Q: The target is a DUF4160 domain-containing protein from Cyanobacteriota, or possibly one domain of it.

Target sequence: MKVLEDLKKNLFVYIYTNDHIPCHVHVFKGRKNDTNQKEVKINIGSEEERPSVVVANPNMKNKDIIDALKLVAANQEMLLRKWQEIHGIQELGD

The starting design is a 64-residue minibinder: SSKLEKFRKVFFKYLPKEEAELFVDMLKEVGLTPGNYKFAFNAIVQQNPDKKEEIKKEFKKILS

Predicted starting complex, target first:
Amino acid sequence: MKVLEDLKKNLFVYIYTNDHIPCHVHVFKGRKNDTNQKEVKINIGSEEERPSVVVANPNMKNKDIIDALKLVAANQEMLLRKWQEIHGIQELGD
Amino acid sequence: SSKLEKFRKVFFKYLPKEEAELFVDMLKEVGLTPGNYKFAFNAIVQQNPDKKEEIKKEFKKILS
């Protein structure tokens, strides 16, 4: 499910229903496809933890990975709420 | 921070100026986390594959 985009930088942020903790997003440069995906997986973090890179595909440029990190960091609270909504986690206390 | 300045020196030593600035900016804006250090380390080694051990020692010194 696409949860955030930055069209100016051509970045698209996804949360998948089958993903597991730690809370993370998949960020694509360009449209998501099946053959040559420029993808980076980023842990969203929490109120007490900054976002961090988990792994990036080799064909994703460092500039685009850094832009993806900044995008996630700027939207951390919203992305955590979207993670909880998508995975059906209790909203009480979160 | 003191660690950020030490990392800045390492980035400018091993990366082109423009790319080094991007990594400094990343650590400053996003944070100095293990995942982000590993990302930066791998990027530097990719451009300096024959200096992997030297770069590793410099990172460990900053993080110790």

Where does it sit?

A: All structures and outcomes here are computed, not measured. The site spans the target's loop at Glu49 to Pro51, strand at Ser52 to Val54, and helix from Asn62 to Ala73. The binder meets it mainly with its second and third helices.

Q: If the binder carries Glu19Leu/Met26Gly/Asn36Phe, does binding get stronger?

A: No, it is predicted to weaken greatly, with no reliable placement. Originally, binder Glu19 hydrogen-bonds to target Asn62, binder Met26 rests against target Ile66 and Leu69, and binder Asn36 hydrogen-bonds to the target backbone at Pro51 and Val53. The replacements probably sacrifice both packing and hydrogen bonds.

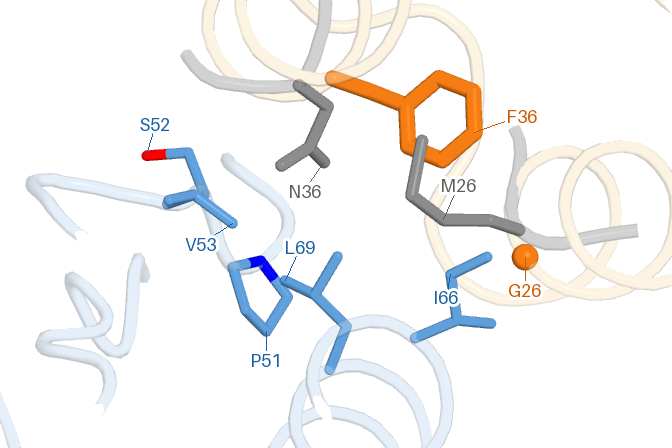
Asn36Phe and Met26Gly, with old side chains gray, new ones orange, and target Pro51, Val53, Ile66 and Leu69 blue. In every panel, a dashed line is a polar contact in that particular model; the text counts only contacts that most of the models share.

Q: Would Ala43Lys strengthen the grip?

A: No, the predicted grip weakens. In the binder's third helix, alanine grazes target Asn62, whereas lysine packs against it and forms a hydrogen bond. However, binder Phe39 loses target Ile66, suggesting that the longer side chain disturbs neighboring packing.

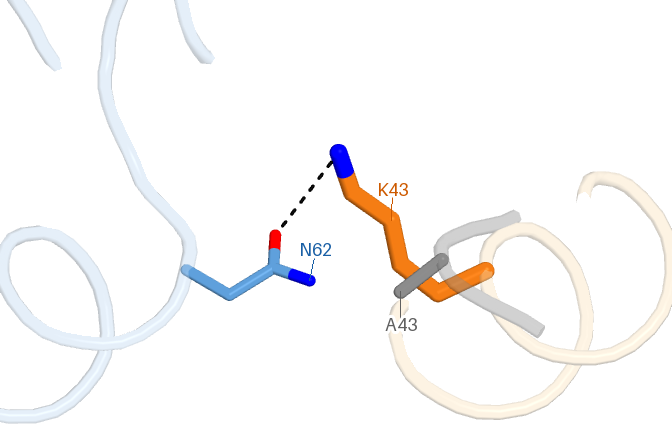
Ala43Lys beside target Asn62.

Q: Suppose the starting design acquires Phe23Gln/Val30Thr/Asn36Phe. Which way does binding move?

A: Sharply downward, in the prediction, leaving the pose uncertain. Binder Phe23 originally covers target Asn62 and Ile66, while binder Val30 nestles among target Pro51, Leu69, Lys70 and Ala73. Polar replacements may suit this largely nonpolar surface poorly, and phenylalanine cannot supply asparagine's hydrogen bonds.

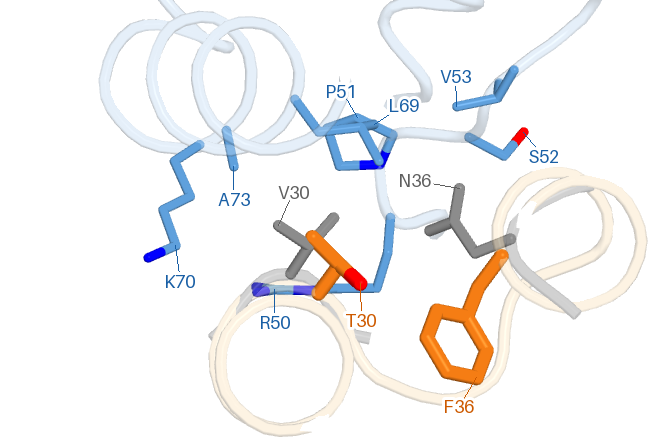
Val30Thr and Asn36Phe, laid onto the earlier pose, near target Pro51, Val53 and Leu69.

Q: True or false: Glu19Ser/Val30Ala/Phe39Leu makes a weaker binder.

A: True, it is predicted to be far weaker, without a dependable pose. All three side chains shrink, including binder Phe39, which otherwise touches target Val53, Asn62, Ile65, Ile66 and Leu69. An underfilled interface is plausible, though no single substitution can be blamed.

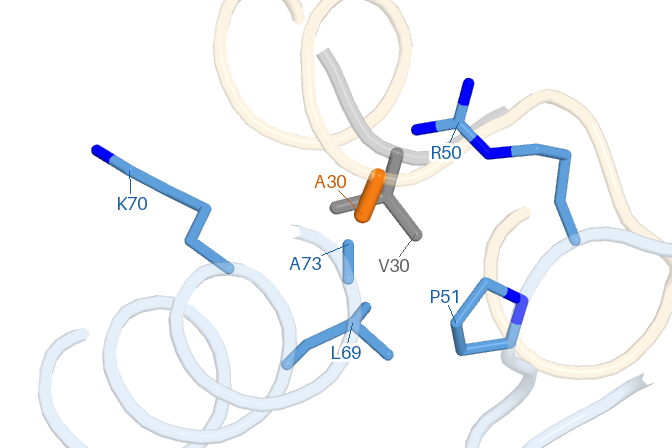
Val30Ala among target Pro51, Leu69, Lys70 and Ala73.

Q: With Thr33Ala/Gly35Tyr, does binding get stronger?

A: No, modelled binding falls steeply, and the arrangement becomes unclear. Binder Thr33, in a loop, originally leans on target Arg50, and binder Gly35 skims target Ser52 and Val53. Alanine may give up packing while tyrosine crowds the strand.

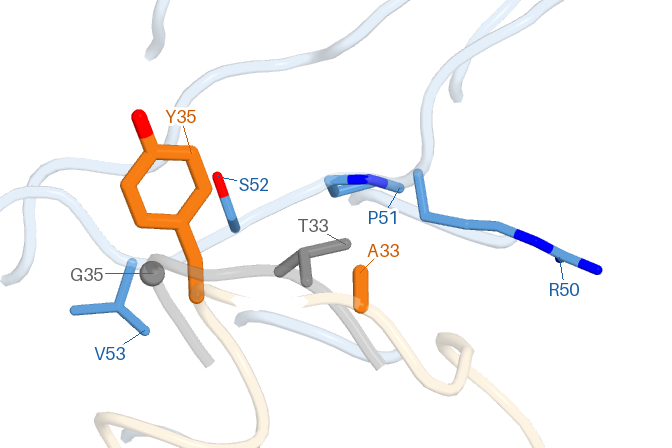
Gly35Tyr and Thr33Ala beside target Arg50 to Val53.

Q: Would Thr33Met/Lys38Arg tighten the grip?

A: Yes, the predicted grip tightens. Where threonine meets only target Arg50, methionine also reaches Glu49 and Ser52. Binder Arg38 brushes target Val53 and Val54, where lysine has no lasting contact. Broader coverage probably helps, though the credit cannot be divided. Both carry forward in the best design so far.

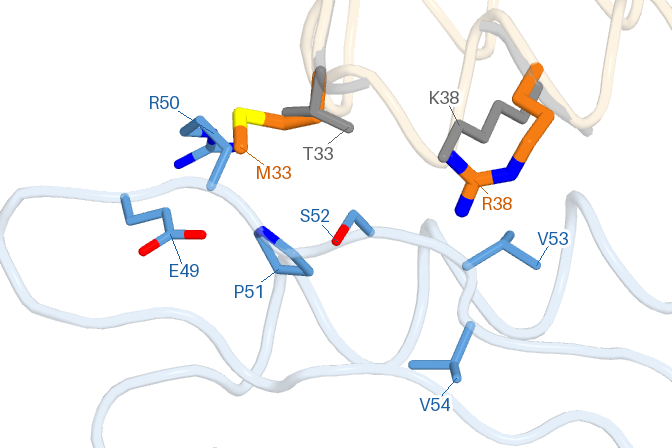
Thr33Met and Lys38Arg along target Glu49 to Val54.

Q: If that design acquires Leu22Glu/Tyr37Ile, where does binding go?

A: Probably nowhere; the prediction stays about flat. Binder position 22 still touches target Lys63, but glutamate puts like charge near target Asp67. Binder position 37 stays off the interface. Elsewhere, binder Gln46 replaces Glu19 in hydrogen-bonding to target Asn62, and binder Phe39 gains target Leu69, while a hydrogen bond to target Arg50 disappears. These changes may cancel.

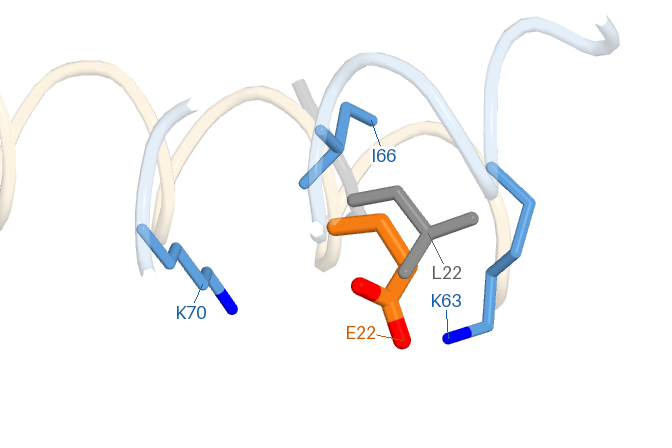
Leu22Glu near target Lys63, Ile66 and Lys70.

Q: True or false: Asn36Thr/Ala43Leu weakens binding.

A: True, computed binding drops greatly, and no trustworthy pose emerges. Threonine may be too short to reproduce binder Asn36's bonds to the target backbone, while leucine adds bulk where alanine just meets target Asn62.

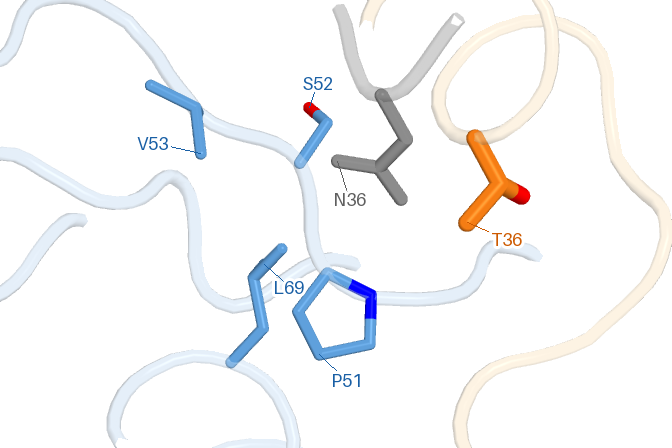
Asn36Thr near target Pro51, Ser52, Val53 and Leu69.

Q: If the binder carries Phe39Trp, does it bind more strongly?

A: No, it is predicted to bind far more weakly. Both rings contact target Val53, Asn62, Ile65 and Ile66, so the contacts do not explain the loss. Perhaps the larger ring fits poorly between strand and helix.

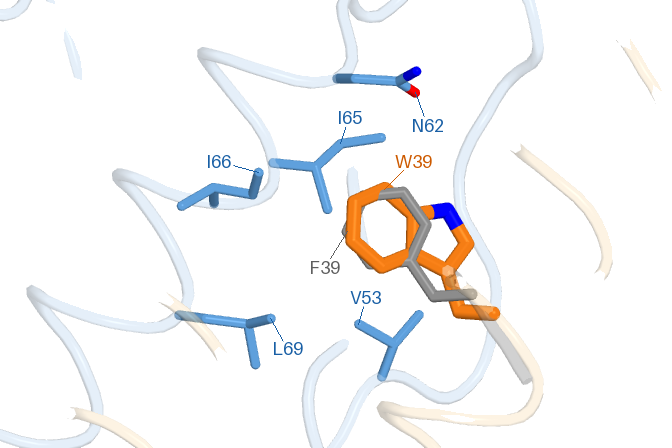
Phe39Trp among target Val53, Asn62, Ile65, Ile66 and Leu69.

Q: Would Asn36Tyr strengthen the hold?

A: No, the predicted hold is much weaker, with no convincing placement. Asparagine's compact amide bonds to the backbone of target Pro51 and Val53 while fitting against Ser52 and Leu69. A bulky ring probably cannot match that geometry, and here the substitution acts alone.

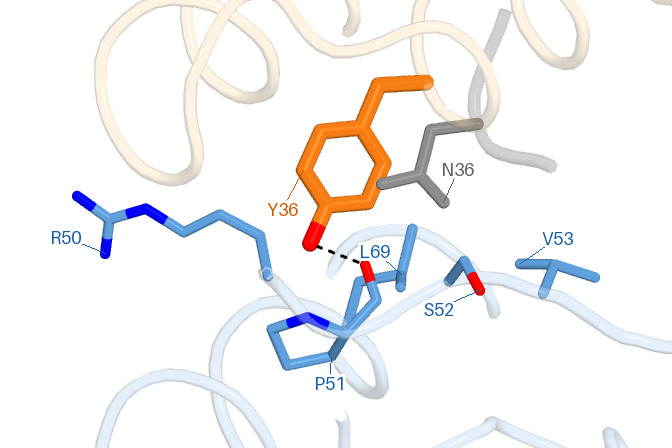
Asn36Tyr beside target Arg50 to Val53 and Leu69.

Q: Suppose the best design so far acquires Lys52Glu. Which way does binding move?

A: Upward, the prediction says, and the substitution carries forward. Neither residue, in the binder's fourth helix, steadily touches the target, although binder Phe39 regains target Leu69. The charge reversal might suit a site bearing lysines and arginine, but direct contacts do not establish this.

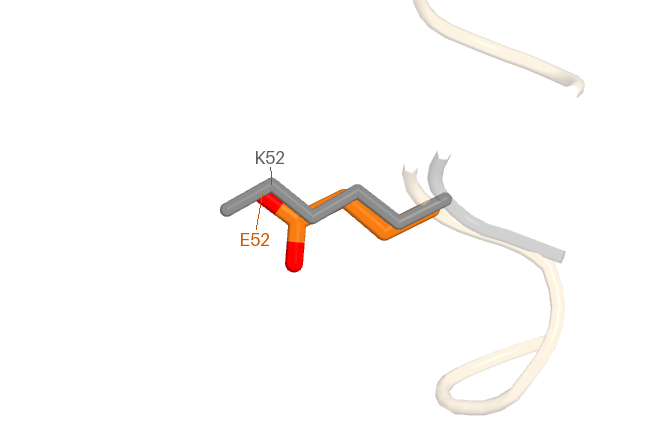
Lys52Glu, with no target residue close enough to draw.

Q: True or false: Leu22Met/Glu29Asn/Phe39Ile makes a weaker binder.

A: True, weaker binding is expected. Binder Met22 adds contact with target Ile66, but binder Asn29 loses glutamate's salt bridge to target Lys70 and the backbone hydrogen bond to target Arg50. Of phenylalanine's partners, binder Ile39 keeps only target Val53. These losses apparently outweigh a gained bridge from binder Asp25 to target Lys70.

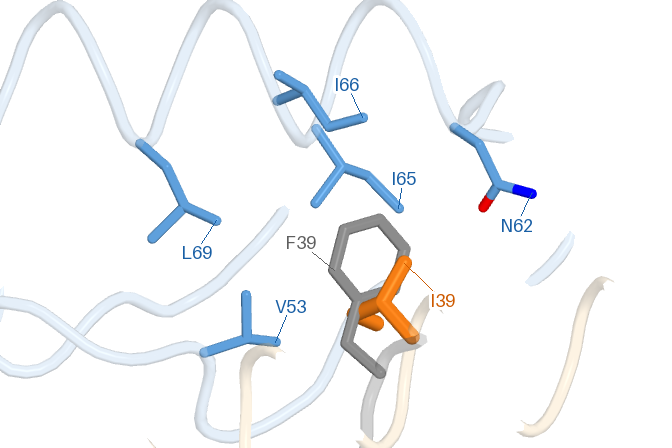
Phe39Ile facing target Val53, Ile65, Ile66 and Leu69.

Q: With Gln46Lys, does binding get stronger?

A: No, predicted binding stays about the same. In this design the glutamine, in the binder's third helix, has no steady partner. Lysine only grazes target Pro58, and binder Phe39 loses target Leu69 at little apparent cost.

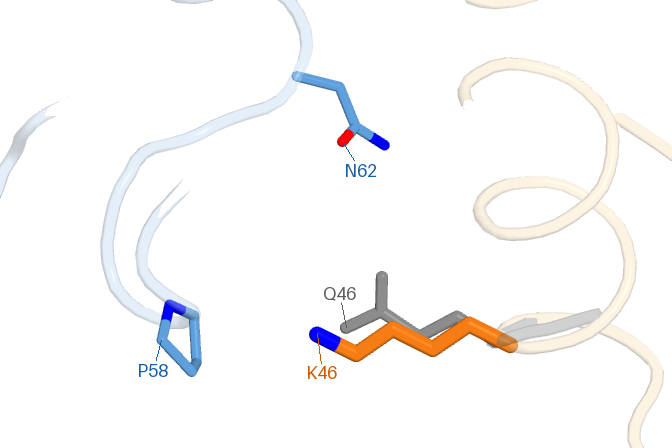
Gln46Lys near target Pro58 and Asn62.

Q: Would Glu29Asp/Met33Phe/Asn36Pro strengthen the grip?

A: No, the modelled grip weakens greatly. Binder Asp29 keeps the bridge to target Lys70 but loses the backbone bond to target Arg50. Binder Phe33 touches that arginine alone, giving up target Glu49 and Ser52. Binder Pro36, with no hydrogen-bond donor, loses asparagine's bonds to the target backbone. Each may contribute.

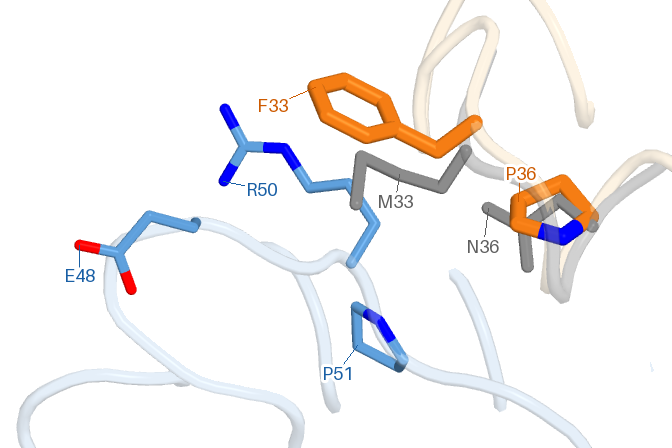
Met33Phe and Asn36Pro near target Glu48, Arg50 and Pro51, with the old binder laid onto the new pose.

Q: If the best design so far acquires Glu19Leu/Leu22Gln/Glu29Asp, where does binding go?

A: Downward, by prediction. Binder Leu19 cannot keep glutamate's hydrogen bond to target Asn62, and binder Gln22 only skims target Lys63, where leucine packs. Binder Asp29 retains the backbone bond to target Arg50 but loses the bridge to target Lys70, perhaps through shorter reach.

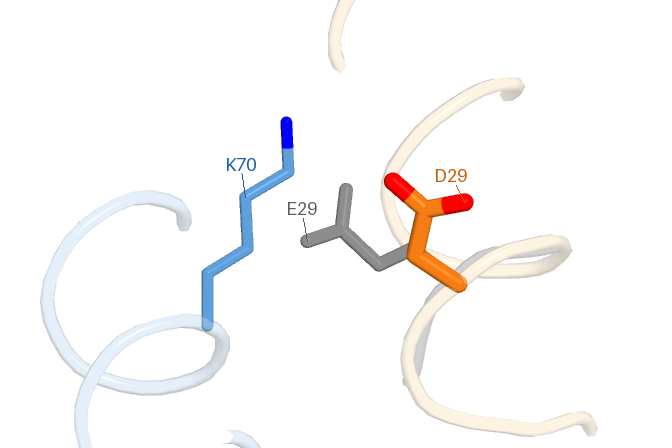
Glu29Asp beside target Lys70.

Q: True or false: Met33Tyr weakens binding.

A: True, computed binding weakens. Tyrosine gains a hydrogen bond to target Arg50's backbone but loses methionine's contact with target Ser52. Binder Val30 also loses its bond to target Arg50 and its packing against target Pro51 and Lys70. The rigid ring may unsettle its neighbors.

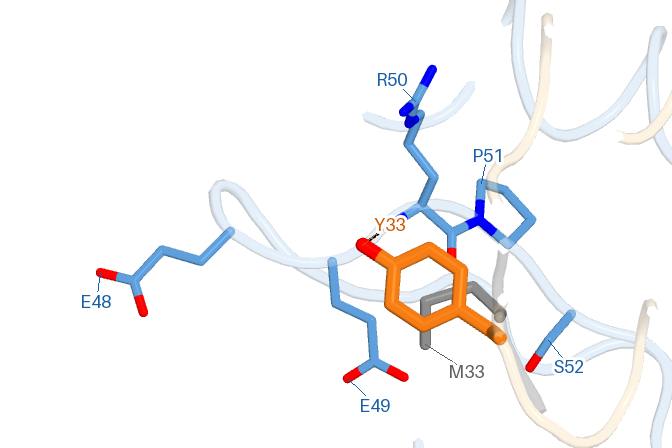
Met33Tyr along target Glu48 to Ser52.

Q: If the binder carries Leu22Asp/Leu32Met/Ile55Val, does binding get stronger?

A: Yes, it is predicted to strengthen, and all three are kept. Like leucine, binder Asp22 rests against target Lys63, whose charge may suit it, though the earlier design with glutamate here shows no gain. Binder positions 32 and 55 have no steady target contact before or after. Binder Gln46 gains a hydrogen bond to target Asn62, while binder Asn36 loses target Leu69. No single cause stands out.

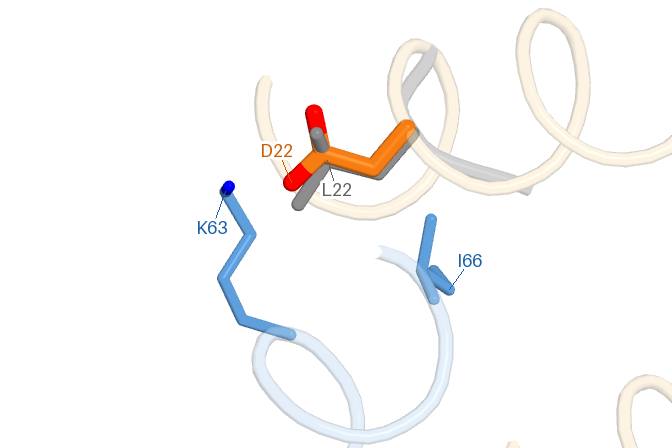
Leu22Asp beside target Lys63 and Ile66.

Q: Which design is best overall?

A: The one carrying Leu22Asp/Leu32Met/Thr33Met/Lys38Arg/Lys52Glu/Ile55Val, which is predicted to be far better than the start and has a confidently modelled interface.

Final sequence: SSKLEKFRKVFFKYLPKEEAEDFVDMLKEVGMMPGNYRFAFNAIVQQNPDKEEEVKKEFKKILS

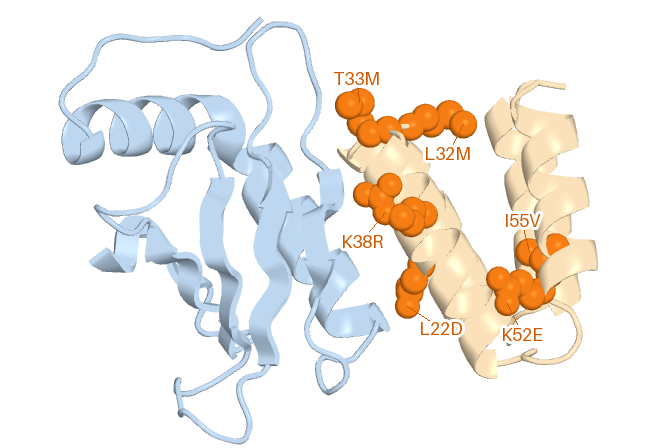
The final complex, with the target pale blue, the binder pale orange, and side chains that differ from the start as orange spheres.

Q: What does this target want from a binder?

A: The predictions favor binder Asn36 for hydrogen bonds to the target backbone, and binder Phe39 for packing between strand and helix. Binder Phe23, Met26 and Val30 provide nonpolar cover for the target helix, though none is varied alone. Around these, the predictions favor the binder's flexible Met33 along the target loop, its Glu29 paired with target Lys70, and its polar Glu19 and Gln46 beside target Asn62. Away from the interface, they prefer glutamate to lysine at binder position 52.

They disfavor shrinking the nonpolar contacts, lengthening binder Ala43, putting aromatic rings at binder positions 33 or 36, and enlarging binder Phe39. An added hydrogen bond appears to be a poor trade when it costs existing packing.